Engineer: The target is a DUF3108 domain-containing protein from Steroidobacteraceae.

Target sequence: MHADLHTAARRACAGLGQPSGIQSSARAEDPFRLDLTASDMHWMGKILGRGLLAALLIAPWPALANHTWDFRVFLDEKEIGTHRFDLIDRNGERELISDARMKVKLLFVTAYTYDHRDVEHWQGDCLSKLSSTTDDNGEKHRVDVQRREGATIVQTLEGTQRLGECVLTFAYWNPAMLQQTQLLNSQDGEHVKVKITDAGADSIVVRGVKTPARRYELRSEKLSIDLWYSEQQEWLALESKAERGQKLIYKLK

Starting binder: SEEERRELLEAFKADFALMLRLGVSKEVYREFIREGAKRLSPEEFEEKMRMVREAMREVEEERR

Here is the predicted structure of the unmutated complex.
């Protein structure tokens, strides 16, 4: 294995701080989208189909409300993979599924591969359960999280950690994350000190359309991440800057 | 086709420029090429190496 190129590519990708490691089922909030928070809204009669047999007729998937963020991921100008987030609201509990697959190929040689899958469960704005697996260019990690007896228990291959009662991951989909000073990295189980600041109004291109946004800067000892949200607080984009100035860029499909 | 060749050349130039920004040494690059050669037919290797050499020349000229 060519350690130097793999190391350099890994460092560029590791500058994400774990965008791959966030998010789960819907909290109700959700600021909202069409707000079919599942159970509470299903009887409001927004119904396609008009068939009219009584009882079974227009049962929407009860309790399911779905949001999807399907990103193309770029290292500078080079598309290197995808990262998909599915947020599922099941009767007031939110489940997030995160699936990242990246490959950096340079001059017909594969320099770096990354695969990550994370399933999170949330009660309100607090993580209640998490299971993740990561293959970072052959380096494997597994994280399992449960909330027990007023604490958040984090298990990795290296041991067990006990954290506070309400812990958030790098949950870019959830604006509550923007108020936090520590976040759980679902890739490796580290509880990371962060500083998140509101950088003000901005404008970015989303799916070819210039879109008003608000930019936030997330910084830690090792992380430099910019985040963009719509005026409705929907997550739009992410950009991370690595040590040598390379950028990892998330663009919605 | 010639258009496809030009597109591949531009892709290799971008790859080489990125490799330089990542701080990849010439030694590491040679090791990667050697590993890639083991998986390619001689004809595929020659074709790709012609493109790689051309891309390197153009990027280095642009950096001067």
């Amino acid at each position: 294995m060519h350690a130097d190129l793999h190391t350099a590519a890994r460092r560029a990708c590791a500058g994400l701080g774990q965008p791959s490691g966030i998010q789960s089922s819907a909290r109700a909030e959700d600021p909202f989208r069409l707000d079919l928070t599942a159970s509470d809204m299903h009887w409001m009669g927004k119904i396609l189909g008009r068939g009219l047999l009584a009882a079974l007729l227009i049962a929407p998937w009860p309790a399911l409300a779905n949001h999807t963020w399907d990103f193309r991921v770029f290292l500078d100008e080079k598309e290197i993979g995808t990262h998909r987030f599915d947020l599922i609201d099941r009767n007031g509990e939110r489940e997030l599924i995160s699936d990242a697959r990246m490959k950096v190929k340079l001059l017909f040689v594969t320099a770096y591969t990354y695969d990550h899958r994370d399933v999170e469960h949330w009660q309100g704005d607090c993580l209640s359960k998490l299971s993740s697996t990561t293959d970072d260019n052959g380096e494997k990690h597994r994280v399992d999280v449960q909330r027990r007896e007023g604490a958040t228990i984090v298990q990795t291959l290296e041991g067990t950690q006990r954290l506070g009662e309400c812990v958030l991951t790098f949950a870019y989909w959830n604006p509550a994350m923007l108020q936090q000073t520590q976040l759980l990295n679902s890739q490796d189980g580290e509880h990371v000190k962060v500083k998140i600041t509101d950088a003000g109004a901005d404008s970015i291109v989303v799916r070819g359309v210039k879109t008003p946004a608000r930019r936030y800067e997330l910084r830690s000892e090792k992380l430099s991440i910019d985040l963009w949200y719509s005026e409705q607080q929907e997550w739009l984009a992410l950009e991370s800057k690595a040590e040598r100035g390379q950028k990892l860029i998330y663009k919605l499909k | 086709s010639e258009e496809e060749r030009r597109e591949l050349l531009e892709a290799f130039k971008a790859d080489f420029a990125l490799m330089l920004r990542l701080g990849v040494s010439k030694e590491v690059y040679r090791e990667f090429i050697r590993e890639g050669a083991k998986r390619l037919s001689p004809e595929e290797f020659e074709e790709k190496m012609r493109m790689v050499r051309e891309a390197m020349r153009e990027v280095e000229e642009e950096r001067r």

Analyst: Every structure and binding effect here is a computed prediction, and none is measured.

Engineer: Does F32Q, in the binder's second helix, tend to improve or spoil predicted binding?

Analyst: It tends to spoil it, badly. Phe32 rests against the target's Val109, whereas the glutamine variant cannot be placed reliably. A polar amide probably makes a poor partner for that greasy side chain. The starting binder remains the parent sequence.

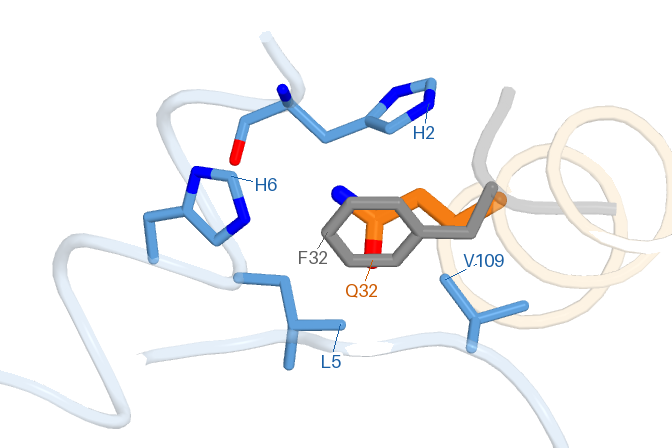
F32Q laid onto the parent's pose near target Leu5 and Val109, with the old side chain gray, the new one orange and target residues blue. Each close-up shows one of several predicted models, with close polar atoms joined by dashes; the text goes by what most predictions agree on, which may be fewer bonds.

Engineer: Is the binder worse than the parent sequence after L22Q, E35L and G36S?

Analyst: Yes, it is predicted to bind far worse, with no dependable binding position. Leu22, in the first helix, touches the target's Gln246, while Glu35 and Gly36 in the second have no lasting contacts. Losing the leucine's packing may matter, but the replacements cannot be judged separately.

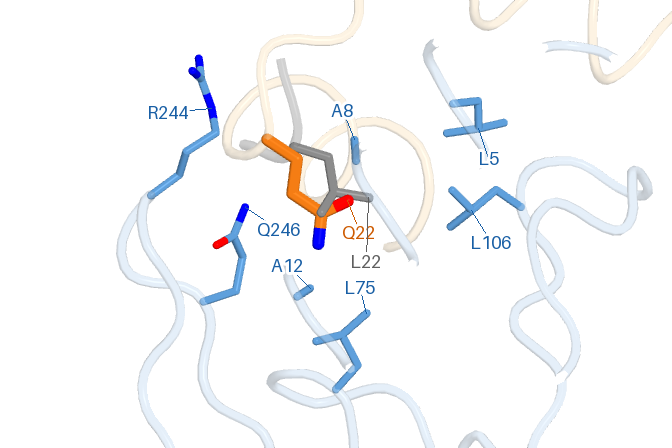
L22Q laid onto the parent's pose near target Leu75, Leu106 and Gln246.

Engineer: Does L18V favour binding or disfavour it?

Analyst: The prediction disfavours it. Leu18, in the first helix, nestles against the target's Leu75, Lys78 and Leu106. The variant's placement is uncertain, but valine is a carbon shorter and plausibly cannot reach across that patch.

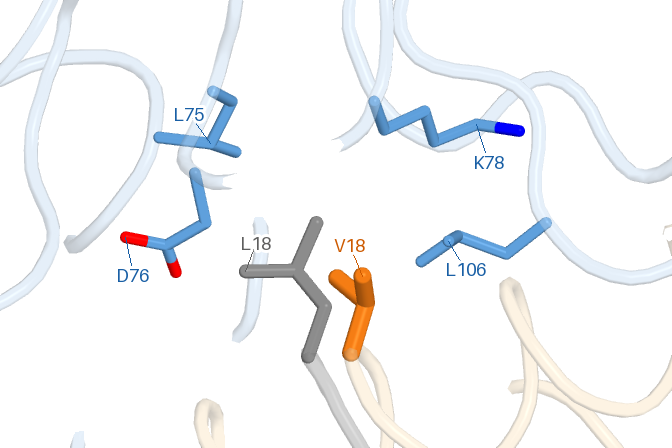
L18V with target Leu75, Asp76, Lys78 and Leu106.

Engineer: What does L22F tend to do to binding?

Analyst: It tends to spoil predicted binding severely. Leucine's contact with the target's Gln246 gives way to a complex too uncertain to read. Phenylalanine is also hydrophobic, so I infer that shape matters here as well.

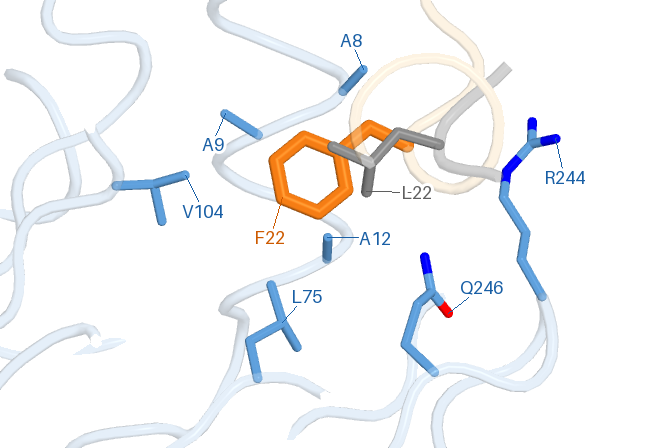
L22F with target Leu75, Val104, Arg244 and Gln246.

Engineer: Does I33V leave a worse binder than the parent sequence?

Analyst: Yes, far worse in the prediction. Ile33, in the second helix, has no consistent target contact, and the valine variant has no trustworthy placement, so contacts don't explain the loss. The missing carbon might help support the binder's own fold.

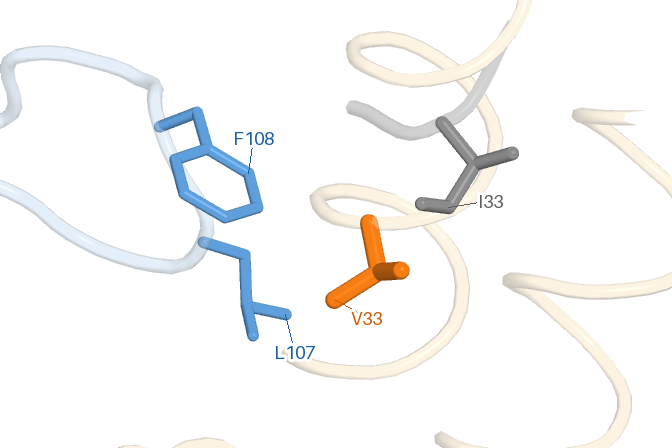
I33V with target Leu107 and Phe108.

Engineer: Do L22V, E35R and M49Q together favour binding?

Analyst: They disfavour predicted binding, and the fit becomes uncertain. In the parent sequence, Leu22 meets the target's Gln246 and Met49, in the third helix, meets its Phe108. Shortening one and making the other polar could each weaken packing, and the charge reversal at binder position 35 may also contribute.

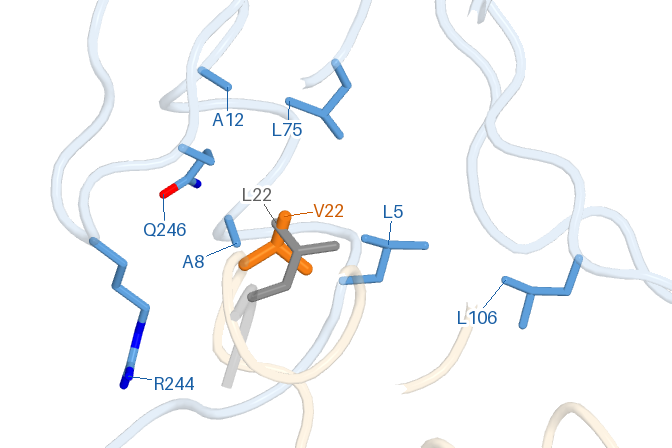
L22V with target Leu75, Leu106 and Gln246.

Engineer: Do D15E and V28M tend to improve binding or spoil it?

Analyst: They tend to spoil it greatly in the prediction, leaving no clear binding position. Asp15, in the first helix, forms a salt bridge with the target's Lys78, lies against its Leu106 and Leu107, and hydrogen-bonds to the Leu107 backbone. Glutamate keeps the charge but may overreach. The binder's Val28 has no regular target contact, though its replacement could share the blame.

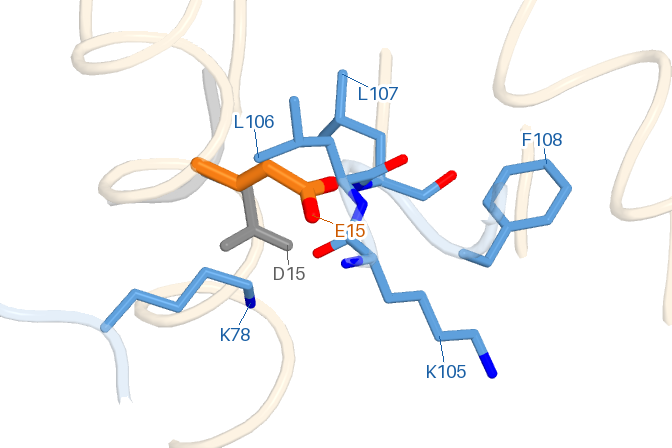
D15E laid onto the parent's pose near target Lys78, Leu106 and Leu107.

Engineer: Is the binder worse with F12I, D15F and K48F?

Analyst: Yes, its expected binding is far worse, and its placement is unresolved. The binder's Phe12 touches target Leu107 and Phe108, and its Lys48 also touches Phe108. These replacements alter that packing while removing Asp15's charge, so there are several possible causes.

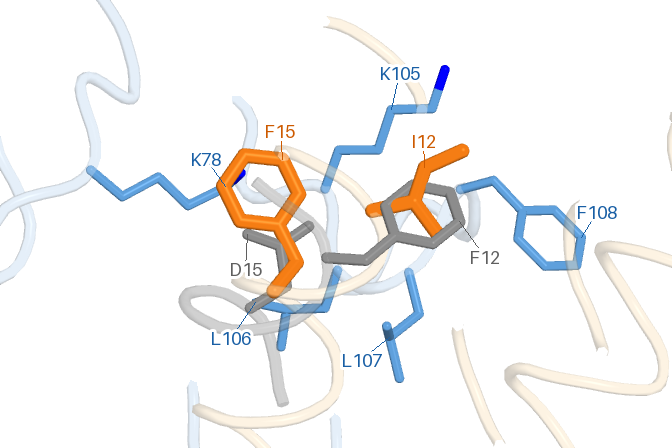
D15F and F12I laid onto the parent's pose near target Lys78, Leu107 and Phe108.

Engineer: Does D15F alone favour or disfavour binding?

Analyst: The prediction strongly disfavours it, again without a credible complex. A phenyl ring can supply neither aspartate's salt bridge to target Lys78 nor its hydrogen bond to the target backbone. Taken with the glutamate round, this suggests that the position needs a short acidic side chain.

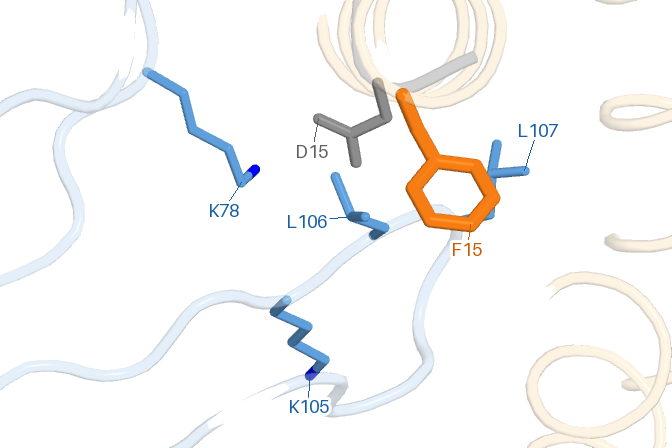
D15F laid onto the parent's pose near target Lys78, Leu106 and Leu107.

Engineer: How do L22A, F32Y and K48R tend to affect binding?

Analyst: They tend to spoil predicted binding badly. The original residues meet the target's Gln246, Val109 and Phe108 respectively, and the variant has no settled position. Alanine removes packing surface, tyrosine adds a polar hydroxyl and arginine enlarges a charged tip. Any of these might be responsible.

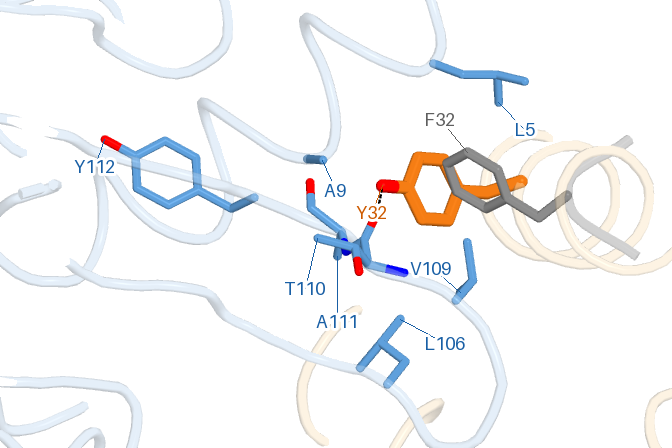
F32Y with target Leu5, Leu106 and Val109.

Engineer: Do E31I and F32W make a worse binder?

Analyst: Yes, a far worse one by prediction, with no reliable fit. The binder's Glu31 has no stable target contact to lose. Tryptophan may be too bulky where Phe32 meets the target's Val109, although it isn't tested alone. The starting binder is still the parent sequence.

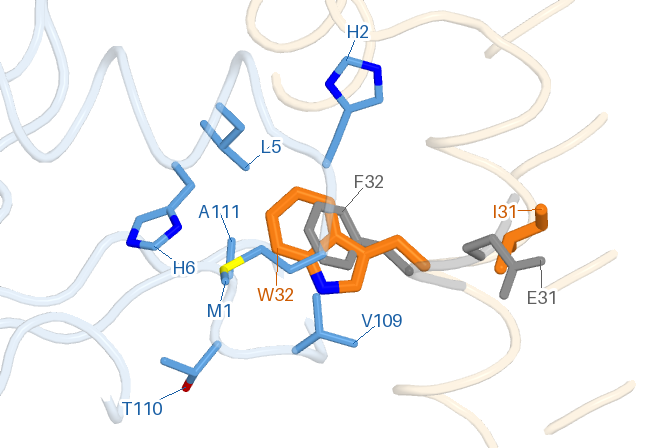
F32W and E31I with target His2, Leu5 and Val109.

Engineer: Do F12Y, A14I and K38R favour binding or disfavour it?

Analyst: They strongly favour predicted binding, and this becomes the parent sequence. In the first helix, Ile14 reaches the target's Glu77 and Lys78, where alanine made no lasting contact. Tyr12 keeps target Leu107 but loses Phe108, and Arg38, like the lysine before it, stays off the interface.

The binder also shifts: its Phe32 gains target Leu106 and its Glu35 gains Val109, while its Asp15 stops packing against Leu107. Isoleucine lying along the carbon stems of charged side chains is a plausible benefit, but the credit belongs to the set.

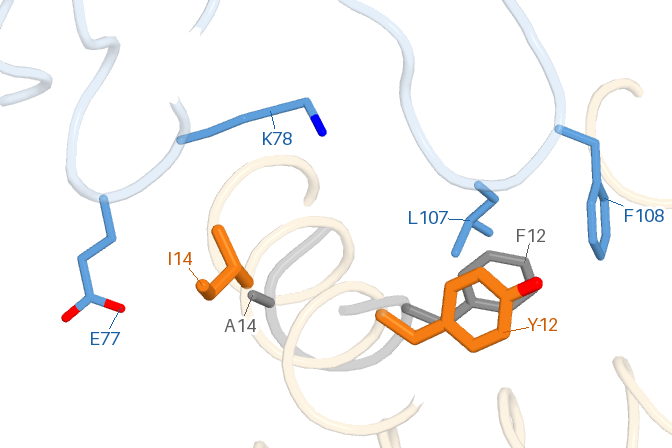
F12Y and A14I with target Glu77, Lys78, Leu107 and Phe108.

Engineer: Do Y12M, I14Y and V28M tend to improve or spoil binding?

Analyst: They tend to spoil predicted binding heavily. Met12 still touches the target's Leu107, and Tyr14 keeps target Glu77 and Lys78 while adding hydrogen bonds to their backbone. Met28 meets target His2, where valine only grazed Asp4 and Leu5.

However, the binder moves. Its Asp15 regains packing with target Leu107, but its Arg21 loses Gln246 and its Met49 loses Phe108. The new hydrogen bonds apparently don't make up for the altered fit.

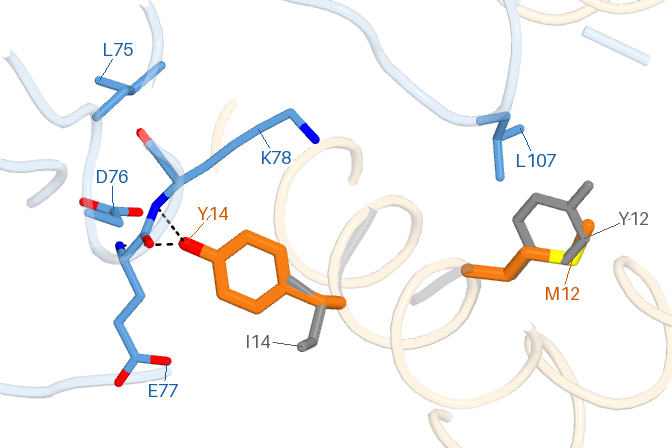
I14Y and Y12M near target Glu77, Lys78 and Leu107, with the old binder laid onto the new pose.

Engineer: Is the binder worse than the parent sequence after L18G, R21N and Y29W?

Analyst: Yes, it is modelled as far worse. Gly18 gives up leucine's contacts with target Leu75, Lys78 and Leu106. Asn21 loses arginine's salt bridge to target Asp76 and its contact with Gln246. Trp29 adds target Leu106 to the Leu107 that tyrosine already touched.

As the binder shifts, its Asp15, Ile33 and Ala37 gain contacts on the target's Leu107–Phe108 loop, but its Ile14 and Met19 lose their hold on Glu77, Lys78 and Leu107. The first helix's weakened grip probably outweighs the gains.

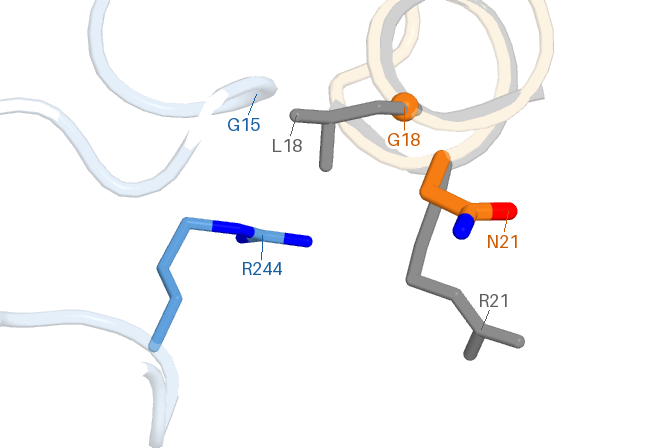
L18G and R21N near target Gly15 and Arg244, with the old binder laid onto the new pose.

Engineer: Does A17R favour or disfavour binding?

Analyst: The prediction favours it, and it joins the parent sequence. Ala17, in the first helix, has no regular target contact, whereas arginine reaches the target's Glu77 and forms a salt bridge. The binder's Arg21 also gains target Gly245. With a single replacement, the new charge pair is the likely explanation.

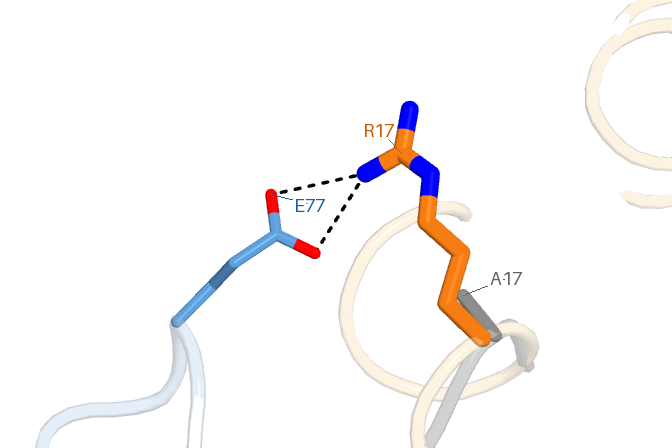
A17R with target Glu77, with the old binder laid onto the new pose.

Engineer: Do F32I and E60R tend to improve binding or spoil it?

Analyst: They tend to improve predicted binding, and both are carried forward. Phe32 touches the target's Leu5, Leu106 and Val109, while Ile32, with the binder repositioned, meets Leu107, Phe108 and Val109. A compact nonpolar side chain may suit this loop, consistent with the losses seen with glutamine, tyrosine and tryptophan. Binder position 60 stays off the interface, but its charge reversal could still contribute.

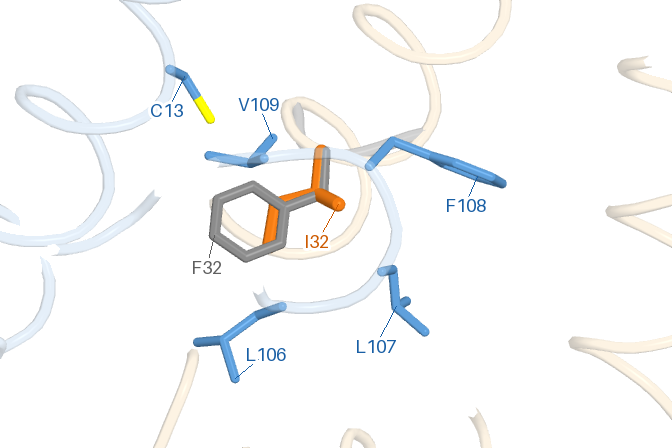
F32I near target Leu106, Leu107, Phe108 and Val109, with the old binder laid onto the new pose.

Engineer: Is the binder worse after R21L and E31M?

Analyst: No, it is predicted to bind about the same, so the parent sequence stays. Leu21 keeps the target's Gln246 but loses Gly245 and the salt bridge with Asp76. Met31 reaches target His2, where glutamate had no lasting contact, and the binder's Arg39 gains a hydrogen bond to the backbone of target Phe108. Gains and losses may cancel.

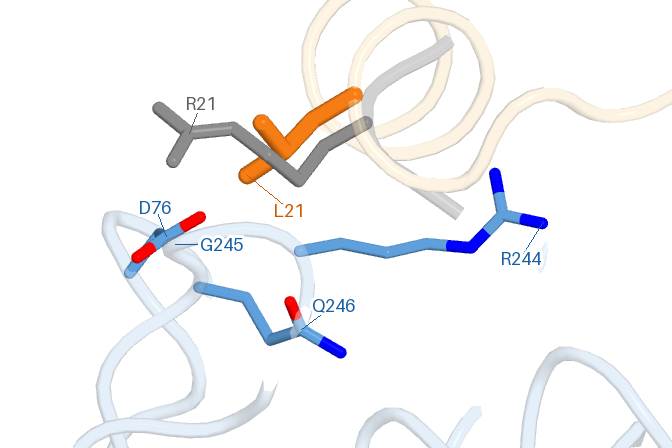
R21L with target Asp76, Arg244, Gly245 and Gln246.

Engineer: Which design is best overall?

Analyst: The one carrying F12Y, A14I, A17R, F32I, K38R and E60R. Its predicted binding is far better than the starting binder's, and its interface is modelled with confidence.

Final binder: SEEERRELLEAYKIDFRLMLRLGVSKEVYREIIREGARRLSPEEFEEKMRMVREAMREVREERR

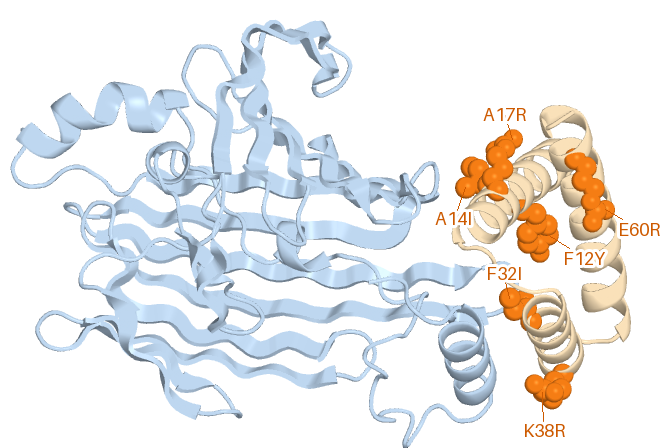
The whole final complex, with the target pale blue, the binder pale orange and the side chains that differ from the start as orange spheres.

Engineer: What does this target want from a binder?

Analyst: The predictions favour a largely hydrophobic cradle around the target's Leu106, Leu107, Phe108 and Val109. The binder builds it from Tyr12, Met19, Tyr29, Ile32, Ile33, Leu40, Met49 and Val52, with Lys48 and Glu35 also lying against that stretch.

Beside it, they favour matching charges along the first helix: binder Asp15 for target Lys78 and the Leu107 backbone, Arg17 for Glu77, and Arg21 for Asp76, although that last pair appears replaceable when other contacts are gained. Between these, binder Ile14 and Leu18 supply nonpolar packing against the target's Leu75–Lys78 segment and, for Leu18, against Leu106.

They argue against shortening the binder's Leu18 or Ile33, replacing its Asp15, or putting a polar or larger side chain at position 32. Leucine also looks safest at binder position 22, even without a lasting contact in the final model. Above all, they disfavour adding a local contact at the cost of the wider fit.